The target was a type I restriction modification DNA specificity domain-containing protein from Bacilli, possibly a single domain of it.

Target sequence: MTETLKYLPFELSDTRYFKLHSTSSGIDKVRLKITNDQEYFPYITRTDKNNGCDMFVGKQDKPLDKGNSITIGLDTQTVFYQPTDFYTGQNVQILESKFMTKNIALFLIPLIKKQLVLLNWGGNGATLGRLRVKKIVLPVDEKMNLIGNTWIVL

Starting nanobody, numbered sequentially along the chain: QVQLVESGGGLVQAGGSLRLSCAASRRTEDIDVMAWFRQAPGKEREFVAKILIPWDYPTYGDSVKGRFTISRDNAEYLVYLQMDSLKPEDTAVYYCAAGSLFRPGDEEEDYKYWGQGTQVTVSS

Co-folded model of the target and the binder:
């Protein structure tokens, strides 16, 4: 029997499912510390190349953002899934979800990108505040909850 | 079941070049790193190069840095090792390996899948 998925709009700031916030690091490239660490982390900027990754850097004097999340360059409309912990440059936003997987991220990314395109066409540009209230349409179960683990299988 | 198949090995004169290829039988979510290792007769398996697939980011062992280049086909889990300025000490069986970003290291133990190897022989 084929199931018909029901879809509802959800704000990107809906704390039941999402945590949308600015980067924990926001380090200008010229201020990156050169270290002799054994562990290196991707440094994510607003570039559209290499999944947003400009380079790898050792430990910095700022907190890492947690991997298994989506990085968002508002003005550049760059939206990428980051599998591991990372640092960022300026003006990078982070979307987390308790349901996040790589496949769920790949489902969310085009939806987020569309909202960024619309915000940037509005004349005042995309800001975190404006993005937080935008809605994306997501599949739900019969109790109107998001279907976390089934988005990519169906 | 993921299988890795190396090709492109052979005999080459010192100073020459070879290009190795590694193909994965299927794409899986748990393959985020692909690497080359080598083993010369009587020696332990040595890390050569790896590429972190999400960022297309290569790293190299010290003995091959500047001479070898790892790259990949963006559409497939197909990885290349371009070997230039080959030396007799590069003679070894070259192995393709694949693993996840959970353990993205330079050690044998960090990789779940392995190929059968391809022989590279560099004559003086």
């Amino acid at each position: 029997m084929t199931e018909t998925l029901k879809y509802l709009p959800f704000e990107l700031s809906d704390t039941r499912y999402f945590k949308l916030h600015s980067t924990s690091s926001g380090i200008d490239k010229v201020r990156l510390k050169i270290t002799n660490d054994q562990e290196y982390f991707p440094y994510i900027t607003r570039t559209d190349k290499n999944n947003g990754c400009d380079m790898f850097v050792g430990k910095q004097d700022k907190p890492l953002d947690k991997g298994n999340s989506i990085t968002i360059g508002l003005d550049t409309q760059t939206v990428f899934y980051q599998p591991t912990d990372f640092y960022t440059g300026q003006n990078v936003q982070i979307l987390e979800s308790k349901f996040m997987t790589k496949n769920i991220a790949l489902f969310l990314i085009p939806l987020i990108k569309k909202q960024l395109v619309l915000l940037n066409w509005g004349g005042n540009g995309a800001t975190l505040g404006r993005l937080r209230v935008k809605k994306i349409v997501l599949p739900v179960d019969e109790k109107m909850n998001l279907i976390g683990n089934t988005w990519i299988v169906l | 079941q993921v299988q890795l198949v190396e090709s492109g090995g052979g005999l080459v004169q010192a100073g020459g070049s070879l290009r190795l290829s590694c193909a994965a039988s299927r794409r899986t979510e748990d393959i985020d790193v692909m690497a080359w290792f080598r083993q010369a007769p009587g020696k332990e398996r040595e890390f050569v190069a790896k590429i972190l697939i999400p960022w297309d980011y290569p790293t190299y062992g010290d003995s091959v840095k500047g001479r070898f280049t790892i790259s990949r086909d963006n559409a497939e889990y197909l990885v290349y090792l371009q070997m230039d300025s080959l030396k007799p000490e590069d003679t070894a069986v070259y192995y393709c390996a694949a693993g996840s970003l959970f353990r993205p290291g330079d050690e044998e133990e960090d990789y779940k899948y392995w190929g059968q190897g391809t022989q590279v022989t560099v004559s003086s």

All structures and binding effects described here came from computational prediction rather than measurement.

The first variant put E29Y, Y57F and L101Y on the binder, and predicted affinity decreased relative to the parent, the best design so far. The swaps placed an aromatic side chain in each of the three CDR loops. Neither design had a reliable modelled position on the target, so contacts could not explain the drop. The starting nanobody remained the parent.

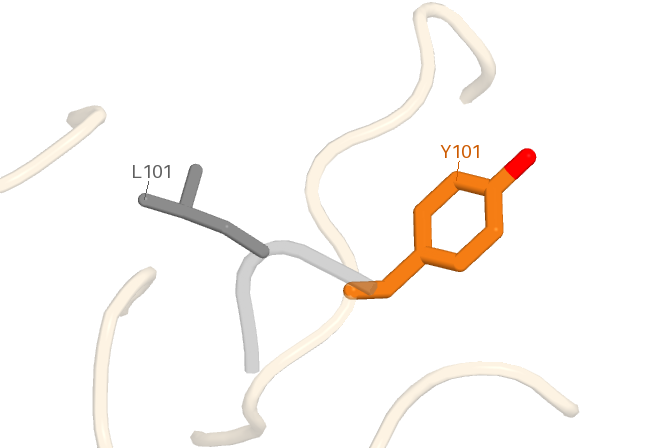
L101Y, with the old binder overlaid on the new pose and no target residue near enough to draw; close-ups show old side chains in gray, new ones in orange and target residues in blue. In every panel, a dashed line is a polar contact in that particular model; the discussion ignores those that don't recur across predictions.

Against the parent, D32N, P54F and Y57D were predicted to make a poorer binder. They removed a negative charge from CDR1, added one to CDR2 and replaced a rigid proline with a bulky ring. The binding mode stayed uncertain, and the swaps were dropped.

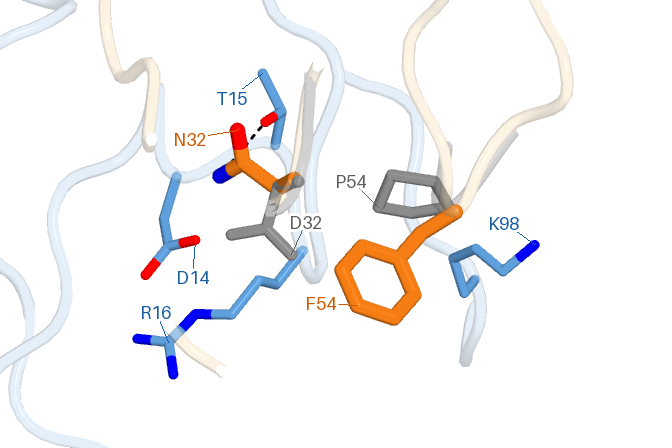
P54F and D32N near target D14, T15, R16 and K98, with the old binder overlaid on the new pose.

The short version for P54I, W55T and Y57M: likely worse binding. This set stripped CDR2 of its proline and both aromatic rings. Again there was no trustworthy placement to interpret, and the parent stood.

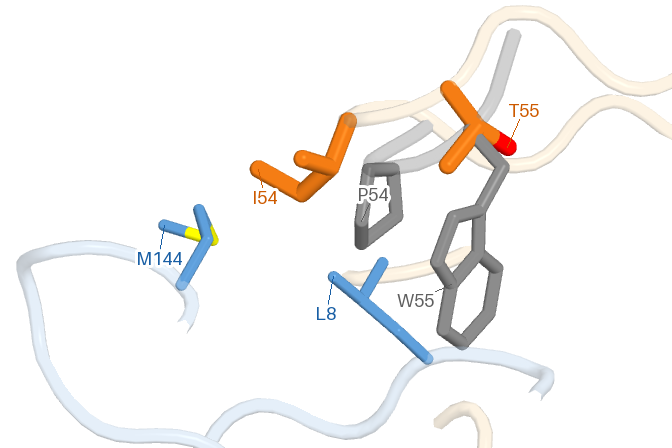
W55T and P54I near target L8 and M144, with the old binder overlaid on the new pose.

With D32G, Y57N and L101F on the binder, computed affinity fell below the parent's. Two side chains shrank, while the CDR3 leucine became aromatic. The nanobody still did not settle on a site, leaving the cause unclear, and none of the three was kept.

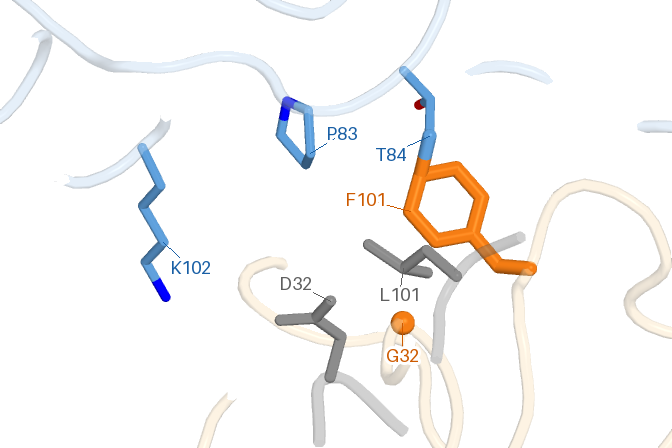
L101F and D32G, shown with target P83, T84 and K102.

Compared with the parent, D56N and F102K were predicted to give a far better binder. A well-defined complex now appeared. The new residues contributed little direct contact: in CDR2, binder N56 only grazed target N50, and in CDR3, binder K102 touched nothing consistently.

Their neighbours formed the interface. Binder W55 lay against target P42, C53, F56, P83 and T84 and hydrogen-bonded to target Q82. Binder L52 and Y57 met target F56, while binder P54 and L101 rested on target P83. Losing an acid beside this largely nonpolar patch may have helped, as may losing the CDR3 phenylalanine, but the two effects could not be separated. This variant became the parent.

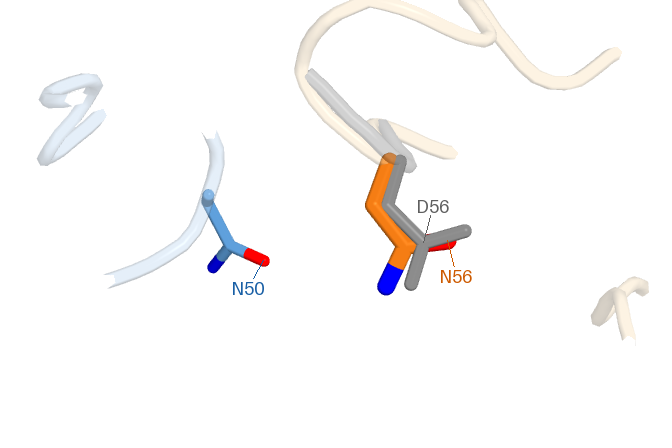
D56N beside target N50.

The short version for E29Q, P54R and Y57F: likely much worse binding. Binder E29 had held no lasting contact, but P54 had sat on target P83 and Y57 on target F56. The variant could no longer be placed with confidence. A long, charged arginine was plausibly a poor substitute in a proline-to-proline contact, though it was not tested alone. The parent was retained.

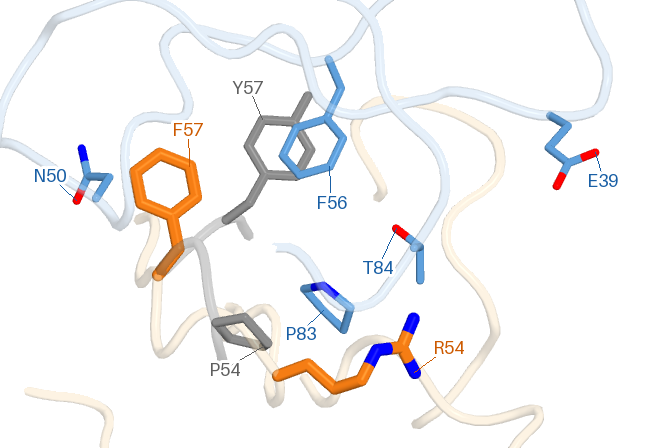
P54R and Y57F, shown with target E39, N50, F56, P83 and T84.

The next variant carried E29Q, N56R and Y57N, and its predicted affinity was far below the parent's. Arginine replaced the asparagine that had brushed target N50, and a small amide replaced the ring against target F56. The defined pose disappeared, perhaps through crowding or lost aromatic packing, and the set was discarded.

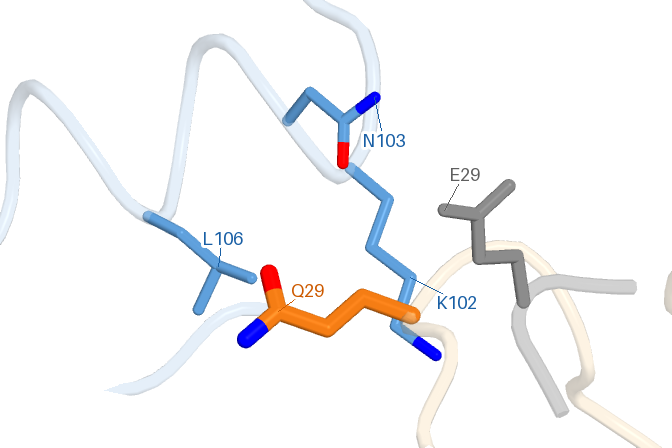
E29Q, shown with target K102, N103 and L106.

Against the parent, E29A, W55F and N56M were expected to leave a much poorer binder. Binder W55 had been the most extensively engaged of the three, spanning the patch from target P42 to T84. Phenylalanine offers less surface and lacks the indole NH, the likely donor to target Q82. That could account for the loss of a reliable pose, although the other two swaps may have contributed. The parent did not change.

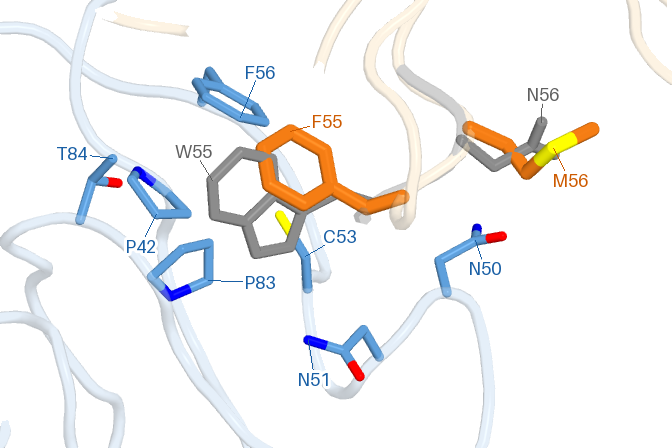
W55F and N56M overlaid on the parent's pose, with target P42, N50, N51, C53, F56, P83 and T84.

In short, P54A with Y57D meant likely much worse binding. Alanine offered less surface to target P83 and less rigidity to the loop. Aspartate put a charge where tyrosine had met target F56. Either could have undone the binding mode, which became uncertain, and neither was carried forward.

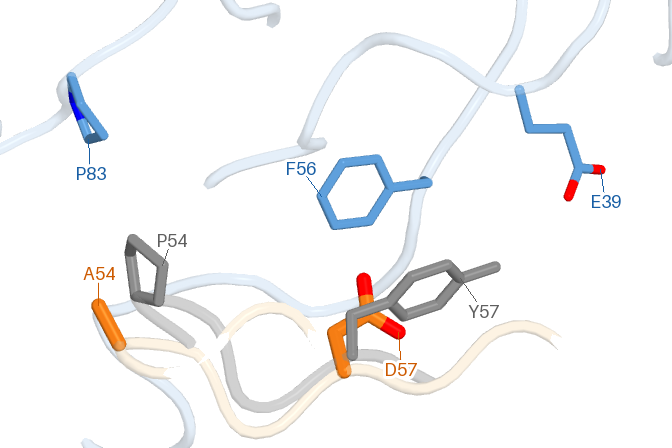
P54A and Y57D overlaid on the parent's pose, with target E39, F56 and P83.

With P54G, N56M and L101Q on the binder, modelled affinity decreased sharply relative to the parent. Binder P54 and L101 had both leaned on target P83, and L101 also reached target T84. A flexible glycine and a polar glutamine probably served that surface less well. No dependable pose remained, and the parent was kept.

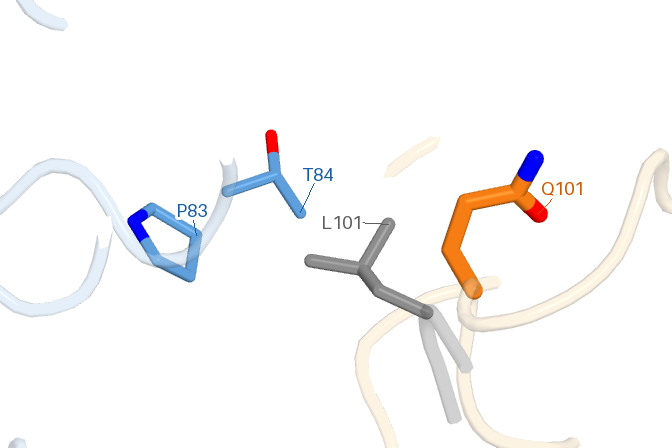
L101Q overlaid on the parent's pose, with target P83 and T84.

Relative to the parent, D32Y, L52G and L101V were predicted to yield a far poorer binder. Tyrosine displaced an acid lying just within reach of target K102. Glycine removed the side chain that had met target F56, and valine shortened the one at target P83 and T84. These combined losses may explain why the complex became ill-defined. The swaps were dropped.

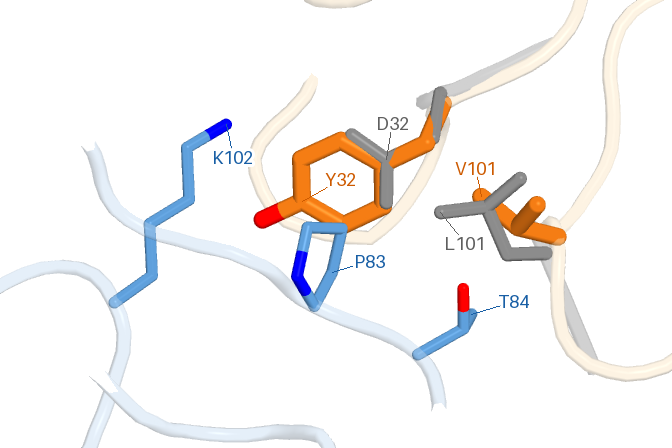
L101V and D32Y overlaid on the parent's pose, with target P83, T84 and K102.

The short version for Y57H, R103N and P104Y: likely better binding. Binder H57 preserved a ring against target F56, and binder N103, like the arginine before it, made no persistent contact. Binder P104 had also been uninvolved, but Y104 now packed against target Y40 and F41. Nearby, binder D106 gained packing and a hydrogen bond with target Y40, while binder L101 left target P83. Extending CDR3 onto this aromatic surface was a plausible source of the gain. All three swaps passed into the new parent.

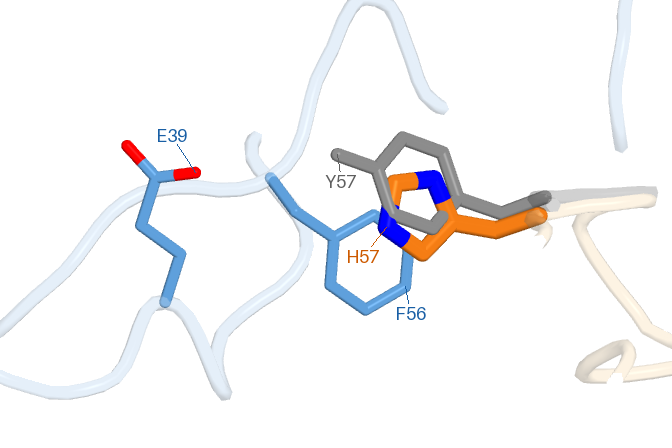
Y57H, shown with target E39 and F56.

The following variant introduced D32Y, L52V and E107S, and predicted affinity fell far below the parent's. Binder D32 had formed a salt bridge with target K102, which Y32 traded for packing on target P83. The shorter V52 lost touch with target F56, and binder D106 lost both interactions with target Y40. Binder position 107 had no stable contact either way. The new tyrosine packing apparently did not make up for these losses, and the parent stood.

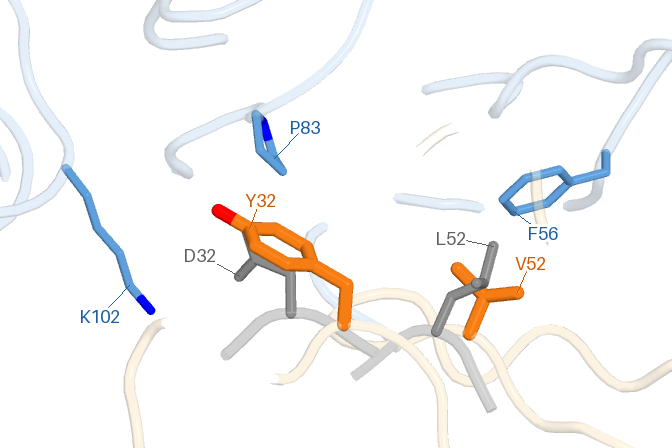
D32Y and L52V, shown with target F56, P83 and K102.

Against the parent, N56M, Y104N and D106I were predicted to make a poorer binder. Binder M56 skimmed target N50 much as asparagine had. In CDR3, however, N104 lost the packing on target Y40 and F41, and I106 neither bonded to nor packed on target Y40. Binder L101 regained target P83, seemingly too little compensation. The result supported a role for the contacts around target Y40, and the swaps were not kept.

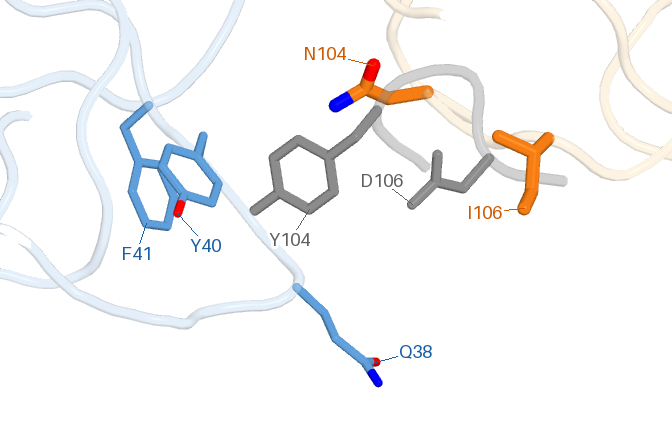
Y104N and D106I, shown with target Q38, Y40 and F41.

The short version for E29R, L52V and D110N: likely better binding. Binder E29 had lightly touched target K102 and N103, whereas R29 made no steady contact, and binder position 110 had none before or after. The pose shifted, and this time V52 stayed against target F56, so valine's fit seemed to depend on context.

Binder W55 gained target N51, and binder H57 gained target N50 and C53. In exchange, binder P54 left target P83, binder L101 left target T84, and binder D106 lost its hydrogen bond to target Y40. Closer seating of CDR2 may have outweighed those losses, but no single swap could be credited. All three were kept.

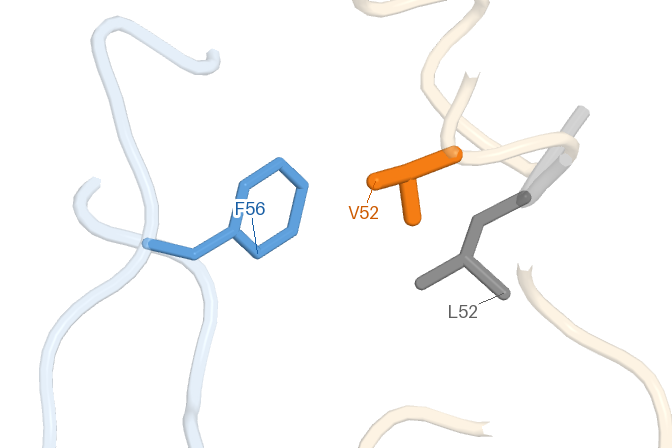
L52V beside target F56.

That variant was the best overall, with a confidently modelled interface and far better predicted binding than the start. It carried E29R, L52V, D56N, Y57H, F102K, R103N, P104Y and D110N.

Final sequence: QVQLVESGGGLVQAGGSLRLSCAASRRTRDIDVMAWFRQAPGKEREFVAKIVIPWNHPTYGDSVKGRFTISRDNAEYLVYLQMDSLKPEDTAVYYCAAGSLKNYGDEEENYKYWGQGTQVTVSS

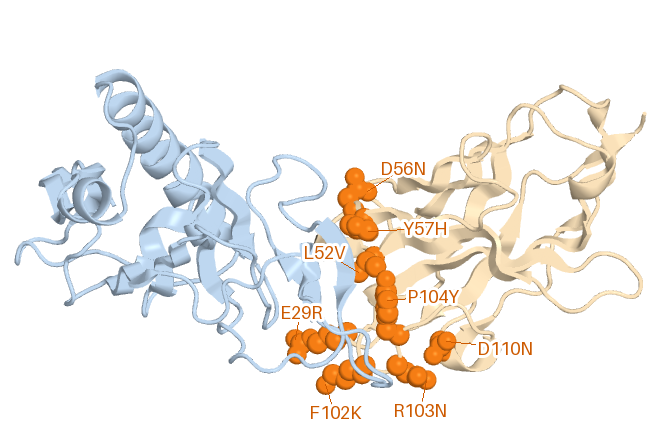
The whole final complex, with the target in pale blue, the binder in pale orange and side chains that differ from the start as orange spheres.

The predictions favored a binder that surrounded target F56, as V52, W55, H57, L101 and Y104 all did. At binder position 55 they favored tryptophan, which covered target P42, N51, C53, P83 and T84 and hydrogen-bonded to Q82. Position 57 suited a polar ring, with histidine packing on target N50, C53 and D54 and bonding to the D54 backbone. Positions 52 and 101 suited aliphatic side chains, and 104 an aromatic one against target Y40. CDR3 also paired backbone to backbone, binder L101 with target Y40 and binder Y104 with target Q38.

The better designs had a neutral asparagine at binder position 56 and retained D32 and P54. Changes to avoid, all judged in combination with other swaps, included replacing those last two residues, shrinking W55, putting glycine at 52 or aspartate or asparagine at 57, and giving up the CDR3 packing on target Y40.